# Mutating a nanobody against a Photobacterium putative transcriptional regulator

The starting design is a 113-residue nanobody (VHH) with no reliably predicted position on its target, a putative transcriptional regulator from Photobacterium. All structures and binding outcomes here come from computational prediction, not measurement.

Target sequence, possibly a single domain: MSEQSDSSINKFVDVYSKLSKHNLADLRAIYHQDIIFEDPAHRVVGWQNLDDYFNRLFKSVKECQFEIHETCFQQDTAYVQWTMTFSHPRLSGGKAREVKGCSCLKYRDGLVIYHRDYFDLGEMLYEGIPLVGGLIRRLKENL

Starting nanobody: EVQLVESGGGVVQPGGSLRLSCVASRITVSDTNMAWYRQTPGNQRDWLATITDSGYAMYADSVKGRFTVSRDNAKNTVYLQMNSLRPEDTALYYCRDIYGNYWGQGTLVTVSS

In silico complex, binder last:
């Protein structure tokens, strides 16, 4: 019976499922002040820096939405499978793109103190750049 | 200096209820994440509940459904309502300012028939 973090994981899913540039402040409710956030391109330390990071991110994209799929939890560690749909004016002509990913979350006192995203950075960014993206896709197809 | 003063502990029968209070000075409880912990002799403090600066509450599975954390900003006070108390809830209960890492002195709860 894994009851210990149920409310914490449910809050994470709820906040991210509704996340937009208009409610970024809701992230304060899920992150520890000493959060370490990582993805393939960034490492962000501390809540204030993470807040700044998300605000900059949501100013640069036109749309960004998360669909949360499965979650898996043991002790103080959770894994959350998701699909992100986003658009950026300099990628694929501004068309919406989907990227699948997974987040590793570590909890302390009901709050996320470590968050690492795993996703294909090439799929997210490089394949949407004219010419370079075509080369990358061709290489991937011949592996 | 920051002070957190817990009160409301006492002796209660199994199935009973108590409400703990944590009065803060030199900090504002709505500007930080406040939490409750408990400790038995010889053991580390166990996390029970957190109320965030925005008012969202989170609970350890062992107390979910029985305990409720809340706060009164006008009184600068955080509460822990404990219902359906069990002998294993006997412990010294602490409140904590997570951001500032300040602890209170604790209030003793004894659940015995």
């Amino acid at each position: 019976m894994s009851e210990q973090s149920d409310s914490s994981i449910n809050k994470f899913v709820d906040v991210y499922s509704k996340l937009s540039k208009h409610n970024l402040a809701d992230l304060r409710a899920i992150y520890h002040q000493d959060i370490i956030f990582e993805d393939p391109a960034h490492r962000v330390v501390g809540w204030q820096n993470l807040d700044d990071y998300f605000n900059r991110l949501f100013k640069s994209v036109k749309e960004c939405q998360f669909e949360i799929h499965e979650t898996c939890f043991q002790q103080d560690t959770a894994y959350v499978q998701w699909t992100m749909t986003f658009s950026h004016p300099r990628l694929s002509g501004g068309k919406a793109r989907e990227v699948k990913g997974c987040s590793c979350l570590k909890y302390r006192d009901g709050l996320v103190i470590y968050h690492r995203d795993y996703f294909d950075l090439g799929e997210m960014l490089y394949e949407g750049i004219p010419l370079v993206g075509g080369l990358i896709r061709r290489l991937k197809e011949n592996l | 200096e920051v002070q957190l003063v817990e009160s409301g502990g006492g002796v209660v029968q199994p199935g009973g209820s108590l409400r703990l209070s944590c009065v803060a000075s030199r900090i504002t409880v709505s500007d930080t994440n406040m939490a409750w912990y408990r400790q038995t002799p010889g053991n580390q403090r166990d996390w029970l509940a957190t109320i965030t600066d925005s008012g969202y509450a989170m609970y350890a599975d062992s107390v979910k459904g029985r305990f409720t954390v809340s706060r009164d900003n006008a009184k600068n006070t955080v509460y822990l309502q404990m219902n359906s108390l069990r002998p294993e809830d006997t412990a010294l209960y602490y409140c904590r300012d997570i951001y500032g890492n300040y602890w209170g002195q604790g209030t003793l709860v004894t659940v015995s028939s």

Numbering is sequential along each chain and follows no antibody scheme. Each candidate adds mutations to the incumbent, the best binder so far, and is compared with it.

## Candidate 1: Y56E/I98Y

With Y56E/I98Y, the binder is predicted to bind the target less avidly. The CDR2 loop trades an aromatic ring for a negative charge, while the CDR3 loop gains a ring. Neither design settles into a trustworthy pose, so contacts cannot explain the result. The starting design remains the incumbent.

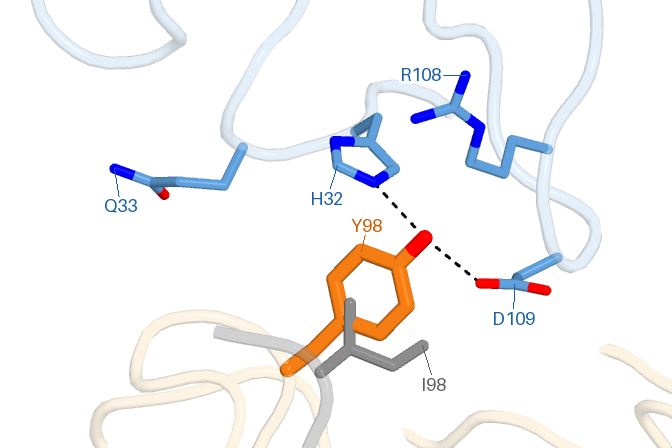
Binder mutation I98Y is shown with the old side chain in gray, the new one in orange, and target H32, Q33, R108 and D109 in blue. Throughout, dashed lines are the polar contacts of just the one model drawn; a bond that most other predictions lack is treated as absent in the text.

## Candidate 2: S54A/Y59P

The modelled interaction made by the S54A/Y59P variant loses strength against the incumbent. Both mutations remove a hydroxyl from CDR2, and proline also restricts the backbone and takes away its amide hydrogen. Placement on the target stays uncertain, and the pair is dropped.

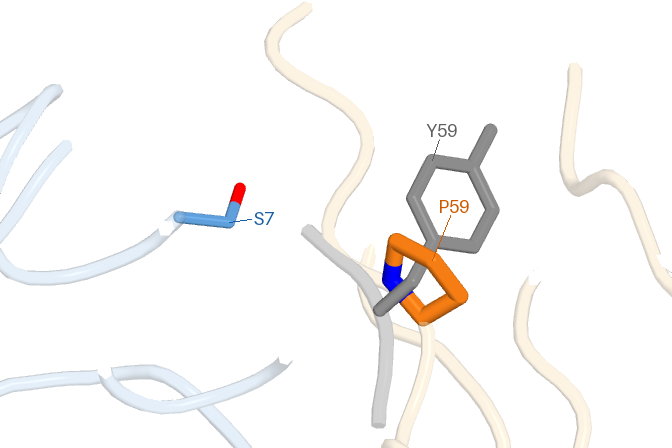
Binder mutation Y59P is shown with target S7.

## Candidate 3: D31N/N33D

The computed binding call for D31N/N33D is a loss. The pair moves a negative charge two residues along CDR1 with little change in side-chain size. Without a dependable pose, the cost cannot be traced to any contact. Neither mutation is kept.

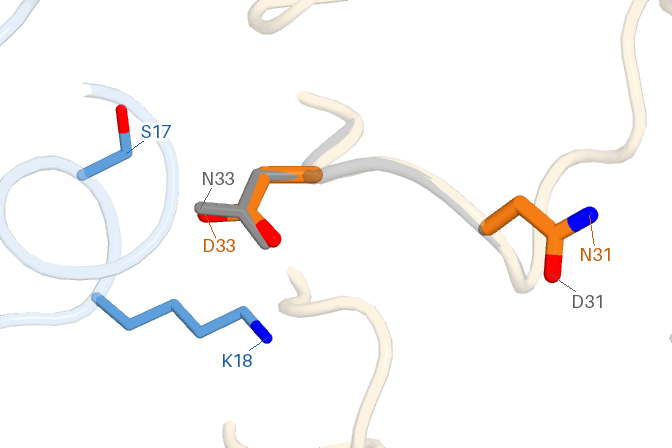
D31N/N33D appears with target S17 and K18, the old binder laid onto the new pose.

## Candidate 4: R96K/I98K

The predicted grip of the R96K/I98K variant on the target loosens. In CDR3, lysine preserves the positive charge at 96 but gives up arginine's broad hydrogen-bonding group, and at 98 it replaces a hydrophobic side chain. The binding mode is unresolved, and the incumbent stands.

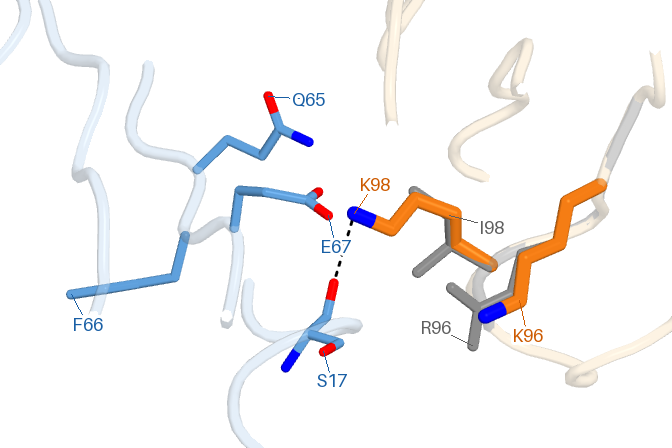
R96K/I98K appears with target S17, Q65, F66 and E67, the old binder overlaid on the new pose.

## Candidate 5: D31S/M58S

Next to the incumbent, the D31S/M58S variant is expected to bind worse. Small, polar serines replace an acid in CDR1 and a flexible hydrophobic residue in CDR2. That leaves less surface to bury, though no credible interface is available to check this explanation. Both mutations are discarded.

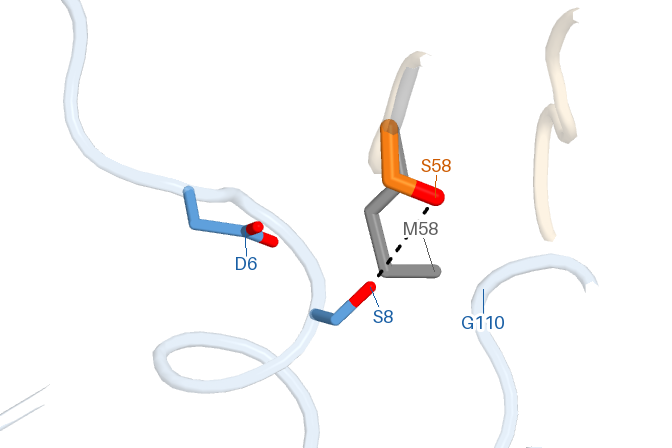
M58S is shown with target D6, S8 and G110, the old binder superimposed on the new pose.

## Candidate 6: D53N/Y56V

With D53N/Y56V, the binder is predicted to engage the target less avidly. CDR2 loses a negative charge at 53 and exchanges its ring at 56 for a short, branched side chain. The nanobody still has no well-defined seat, and the incumbent is unchanged.

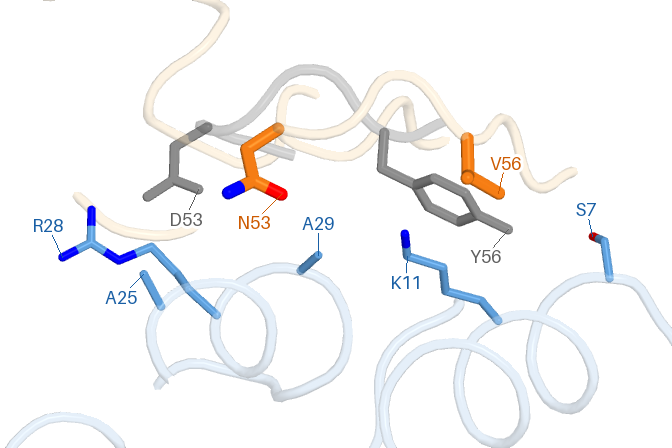
Binder mutations D53N/Y56V are drawn with target S7, K11, A25, R28 and A29.

## Candidate 7: Y56D/R96E

The computed interaction made by the Y56D/R96E variant loses strength against the incumbent. CDR2 gains an acid and CDR3 undergoes a charge reversal, making the binder more negative. The pose is too uncertain to identify any repulsion, and the pair is set aside.

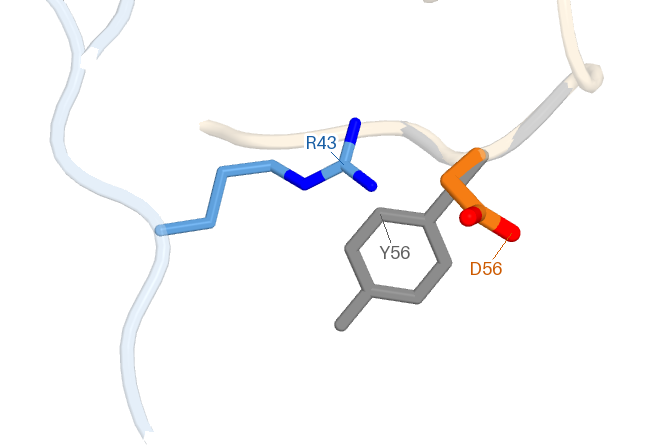
Y56D is shown with target R43, the old binder laid onto the new pose.

## Candidate 8: D31Y/I98N

The predicted binding call for D31Y/I98N is a loss. A bulky aromatic replaces an acid in CDR1, and a polar amide replaces a hydrocarbon side chain in CDR3. No reliable contacts account for the outcome, and neither mutation goes forward.

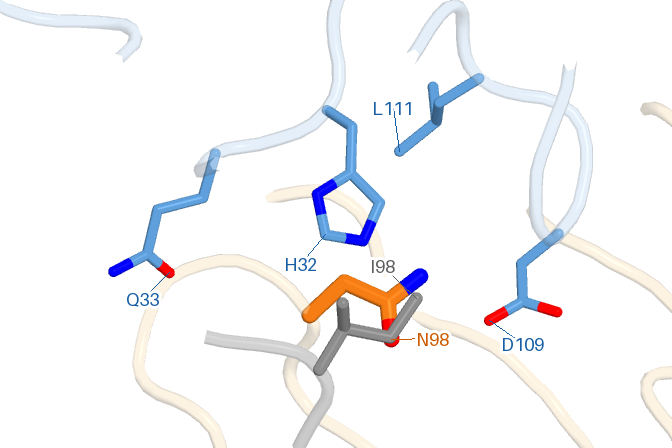
Binder mutation I98N is drawn with target H32, Q33, D109 and L111.

## Candidate 9: Y56Q/R96Y

The modelled grip of the Y56Q/R96Y variant loosens. CDR2 gives up a ring for a flexible amide, while CDR3 gains a ring at the expense of a positive charge. The binder's position remains ambiguous, so the cause is open. The incumbent stays.

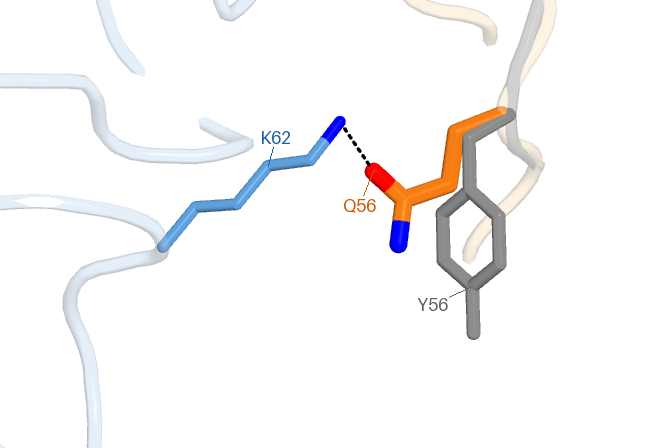
Y56Q appears with target K62, the old binder overlaid on the new pose.

## Candidate 10: Y56E/I98H

Next to the incumbent, the Y56E/I98H variant is predicted to bind worse and is dropped. No convincing pose emerges. Glutamate at 56 in CDR2 has now fared poorly alongside either tyrosine or histidine at 98 in CDR3. Removing the ring at 56 may be costly, but a second mutation always clouds the comparison.

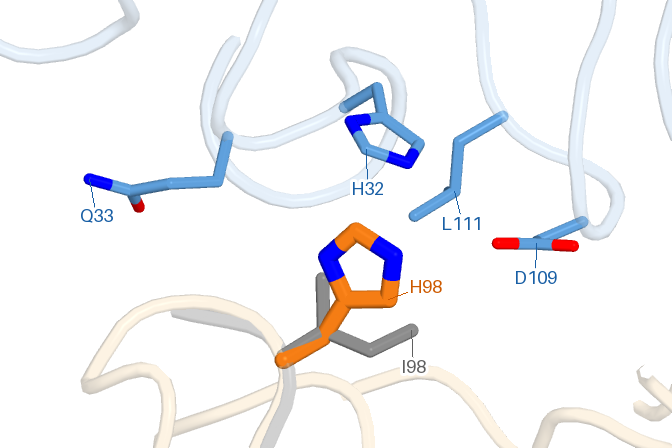
I98H appears with target H32, Q33, D109 and L111, the old binder superimposed on the new pose.

## Candidate 11: D53S/S54L

With D53S/S54L, the binder is predicted to bind the target far more avidly. A well-defined pose appears, in which L54 of CDR2 rests against the helical target residues D26 and A29, while S53 only grazes target R28 and A29.

Leucine plausibly supplies a hydrophobic cover for the alanine methyl group, and removing the binder's D53 may ease repulsion near target D26. The two effects cannot be separated here. This variant becomes the incumbent.

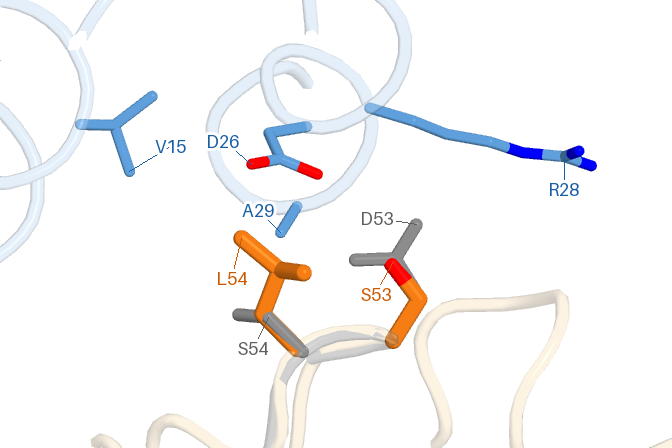
D53S/S54L is shown with target V15, D26, R28 and A29, the old binder laid onto the new pose.

## Candidate 12: N33M

The modelled interaction made by the N33M variant loses a great deal of strength against the incumbent. In CDR1, N33 hydrogen-bonds to the backbone of target R28 and lies against L111, on a target strand. With methionine, the binder can no longer be placed reliably.

The longer, nonpolar side chain cannot reproduce that bond, suggesting that asparagine's compact amide anchors the pose. N33 is retained.

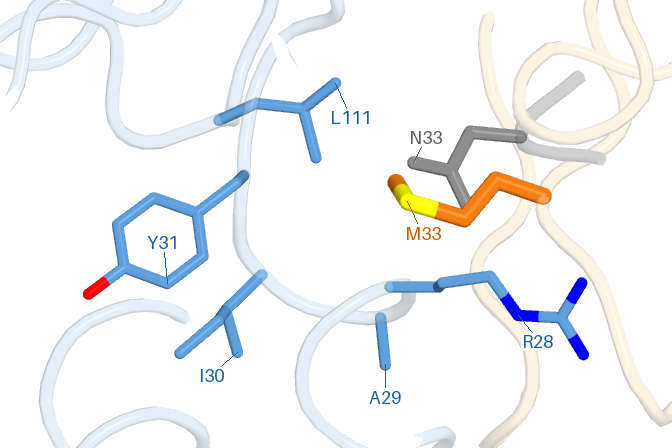
Binder mutation N33M is drawn with target R28, A29, I30, Y31 and L111.

## Candidate 13: Y56W

The computed binding call for Y56W is a gain. Tyrosine at this CDR2 position lies against the helical target residues K11 and V15 and hydrogen-bonds to target D14. Tryptophan keeps the packing, gives up the bond and reaches target A29. Elsewhere, binder W47 leaves target Q4, and the backbone of binder A57 loses its hydrogen bond to K11.

Broader nonpolar coverage by the larger ring appears to outweigh those losses. Y56W joins the incumbent.

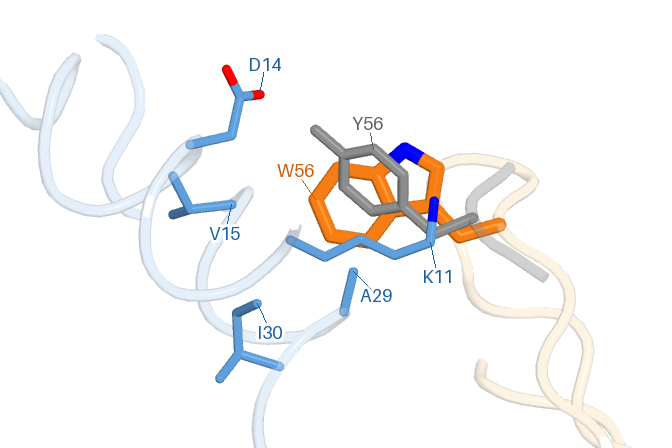
Binder mutation Y56W is shown with target K11, D14, V15, A29 and I30.

## Candidate 14: N33I/M58Q

The predicted grip of the N33I/M58Q variant loosens sharply. In CDR1, I33 touches target A29 and L111 but lacks asparagine's bond to the R28 backbone. In CDR2, Q58 keeps methionine's contact with target G110 and adds hydrogen bonds to S8 and the G110 backbone. Binder W56 loses touch with A29.

The new bonds do not rescue the pair. Given N33M, losing asparagine is the likelier cause, although Q58 may contribute. Both mutations are rejected.

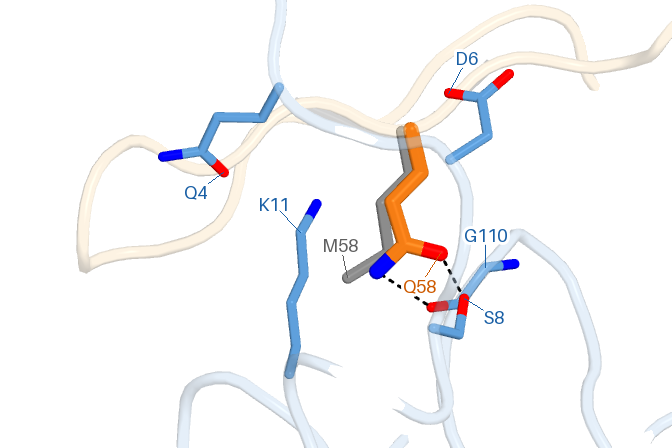
Binder mutation M58Q appears with target Q4, D6, S8, K11 and G110.

## Candidate 15: L54K/R96N

Next to the incumbent, the L54K/R96N variant is expected to bind worse. In CDR2, K54 stays against target A29 and replaces leucine's packing on D26 with a salt bridge. In CDR3, N96 makes no lasting contact, forfeiting arginine's salt bridge to target D109. Binder T32 gains a hydrogen bond to target R28, but the binder's D31 backbone loses its own, and binder Y99 leaves target W47.

The bridge to D109 may be worth more than the one to D26, though neither mutation is tested alone. The incumbent holds.

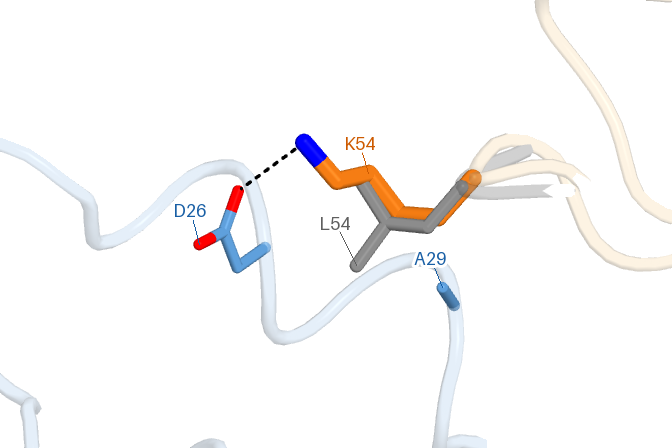
Binder mutation L54K is drawn with target D26 and A29.

## Candidate 16: T32S/Y99S

With T32S/Y99S, the binder is predicted to bind the target more avidly. Position 32 in CDR1 has no persistent target contact before or after. In CDR3, Y99 leans on target R28, Q33 and W47, whereas S99 makes a backbone hydrogen bond to Q33.

A smaller side chain may let the main chain approach this target loop, but the contacts do not fully explain the gain, and T32S could act indirectly. Both mutations are carried forward.

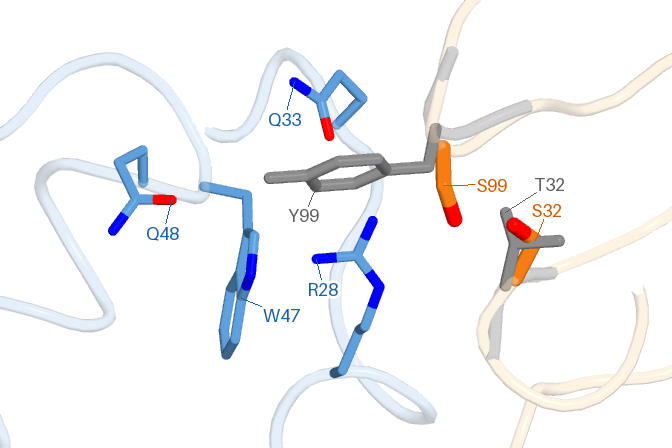
Binder mutations T32S/Y99S are shown with target R28, Q33, W47 and Q48.

## Candidate 17: M58F/Y59I

The modelled interaction made by the M58F/Y59I variant gains strength over the incumbent. In CDR2, M58 touches target S8 and G110, and F58 extends that footprint to D6 and K11. Next door, Y59 only brushes target Q4, while I59 settles against S5.

The flat ring and branched side chain plausibly fit more closely along the target's N-terminal loop and adjoining helix. Their separate contributions are unknown, and the pair enters the incumbent.

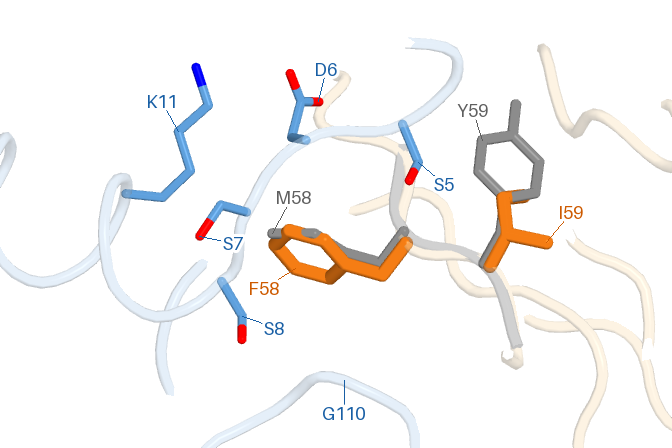
Binder mutations M58F/Y59I appear with target S5, D6, S7, S8, K11 and G110.

## Candidate 18: S53I/W56K

The predicted binding call for S53I/W56K is a large loss. In the incumbent's CDR2, S53 skims target R28 and A29, while W56 spans K11, V15, A29 and I30. The variant has no dependable pose.

Lysine probably suits this largely nonpolar patch poorly, lacking a broad ring and bringing a like charge near target K11. Isoleucine could also crowd position 53. Neither mutation is kept.

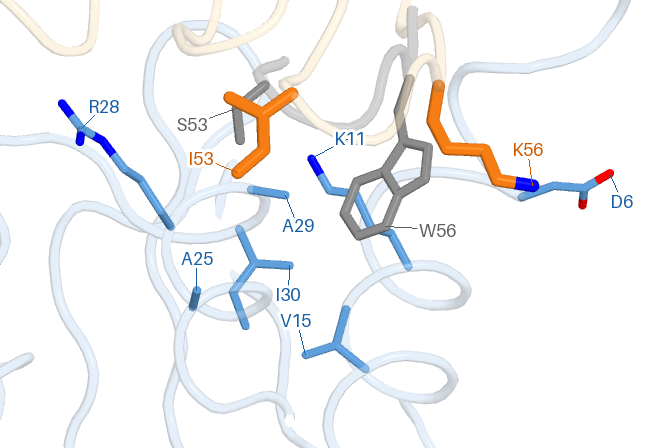
Binder mutations S53I/W56K are drawn with target D6, K11, V15, A25, R28, A29 and I30.

## The resulting design: T32S/D53S/S54L/Y56W/M58F/Y59I/Y99S

Candidate 17 is the best design overall, with a confidently modelled interface and far better predicted binding than the start.

Final nanobody: EVQLVESGGGVVQPGGSLRLSCVASRITVSDSNMAWYRQTPGNQRDWLATITSLGWAFIADSVKGRFTVSRDNAKNTVYLQMNSLRPEDTALYYCRDISGNYWGQGTLVTVSS

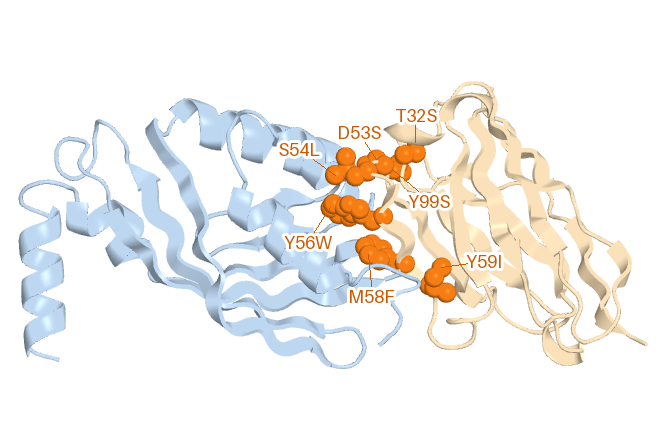
The whole final complex shows the target in pale blue, the binder in pale orange, and side chains that differ from the start as orange spheres.

## What this target wants from a binder

The predictions favor a hydrophobic CDR2 surface. Tryptophan at 56, covering target K11, V15, A29 and I30, has the most direct support. Leucine at 54, phenylalanine at 58 and isoleucine at 59 extend the packing, and small serines suit positions 32, 53 and 99, although all of these are supported only in pairs.

They also favor well-placed polar groups, most clearly asparagine at 33 bonding to the target's R28 backbone. Target D109 receives a salt bridge from binder R96 and hydrogen bonds from framework Y37 and, at its backbone, CDR2 T50. Binder W47 covers target D109 and G110, T52 meets A29, and I98 lies against H32 and L111. The binder's backbone at 31 and 57 bonds to target R28 and D6, respectively.

The predictions argue against hydrophobic replacements for binder N33 and, less directly, against losing the ring at 56 or replacing R96 or I98. They disfavor adding a hydrogen bond or salt bridge when the same candidate gives up an existing anchor at 33 or 96.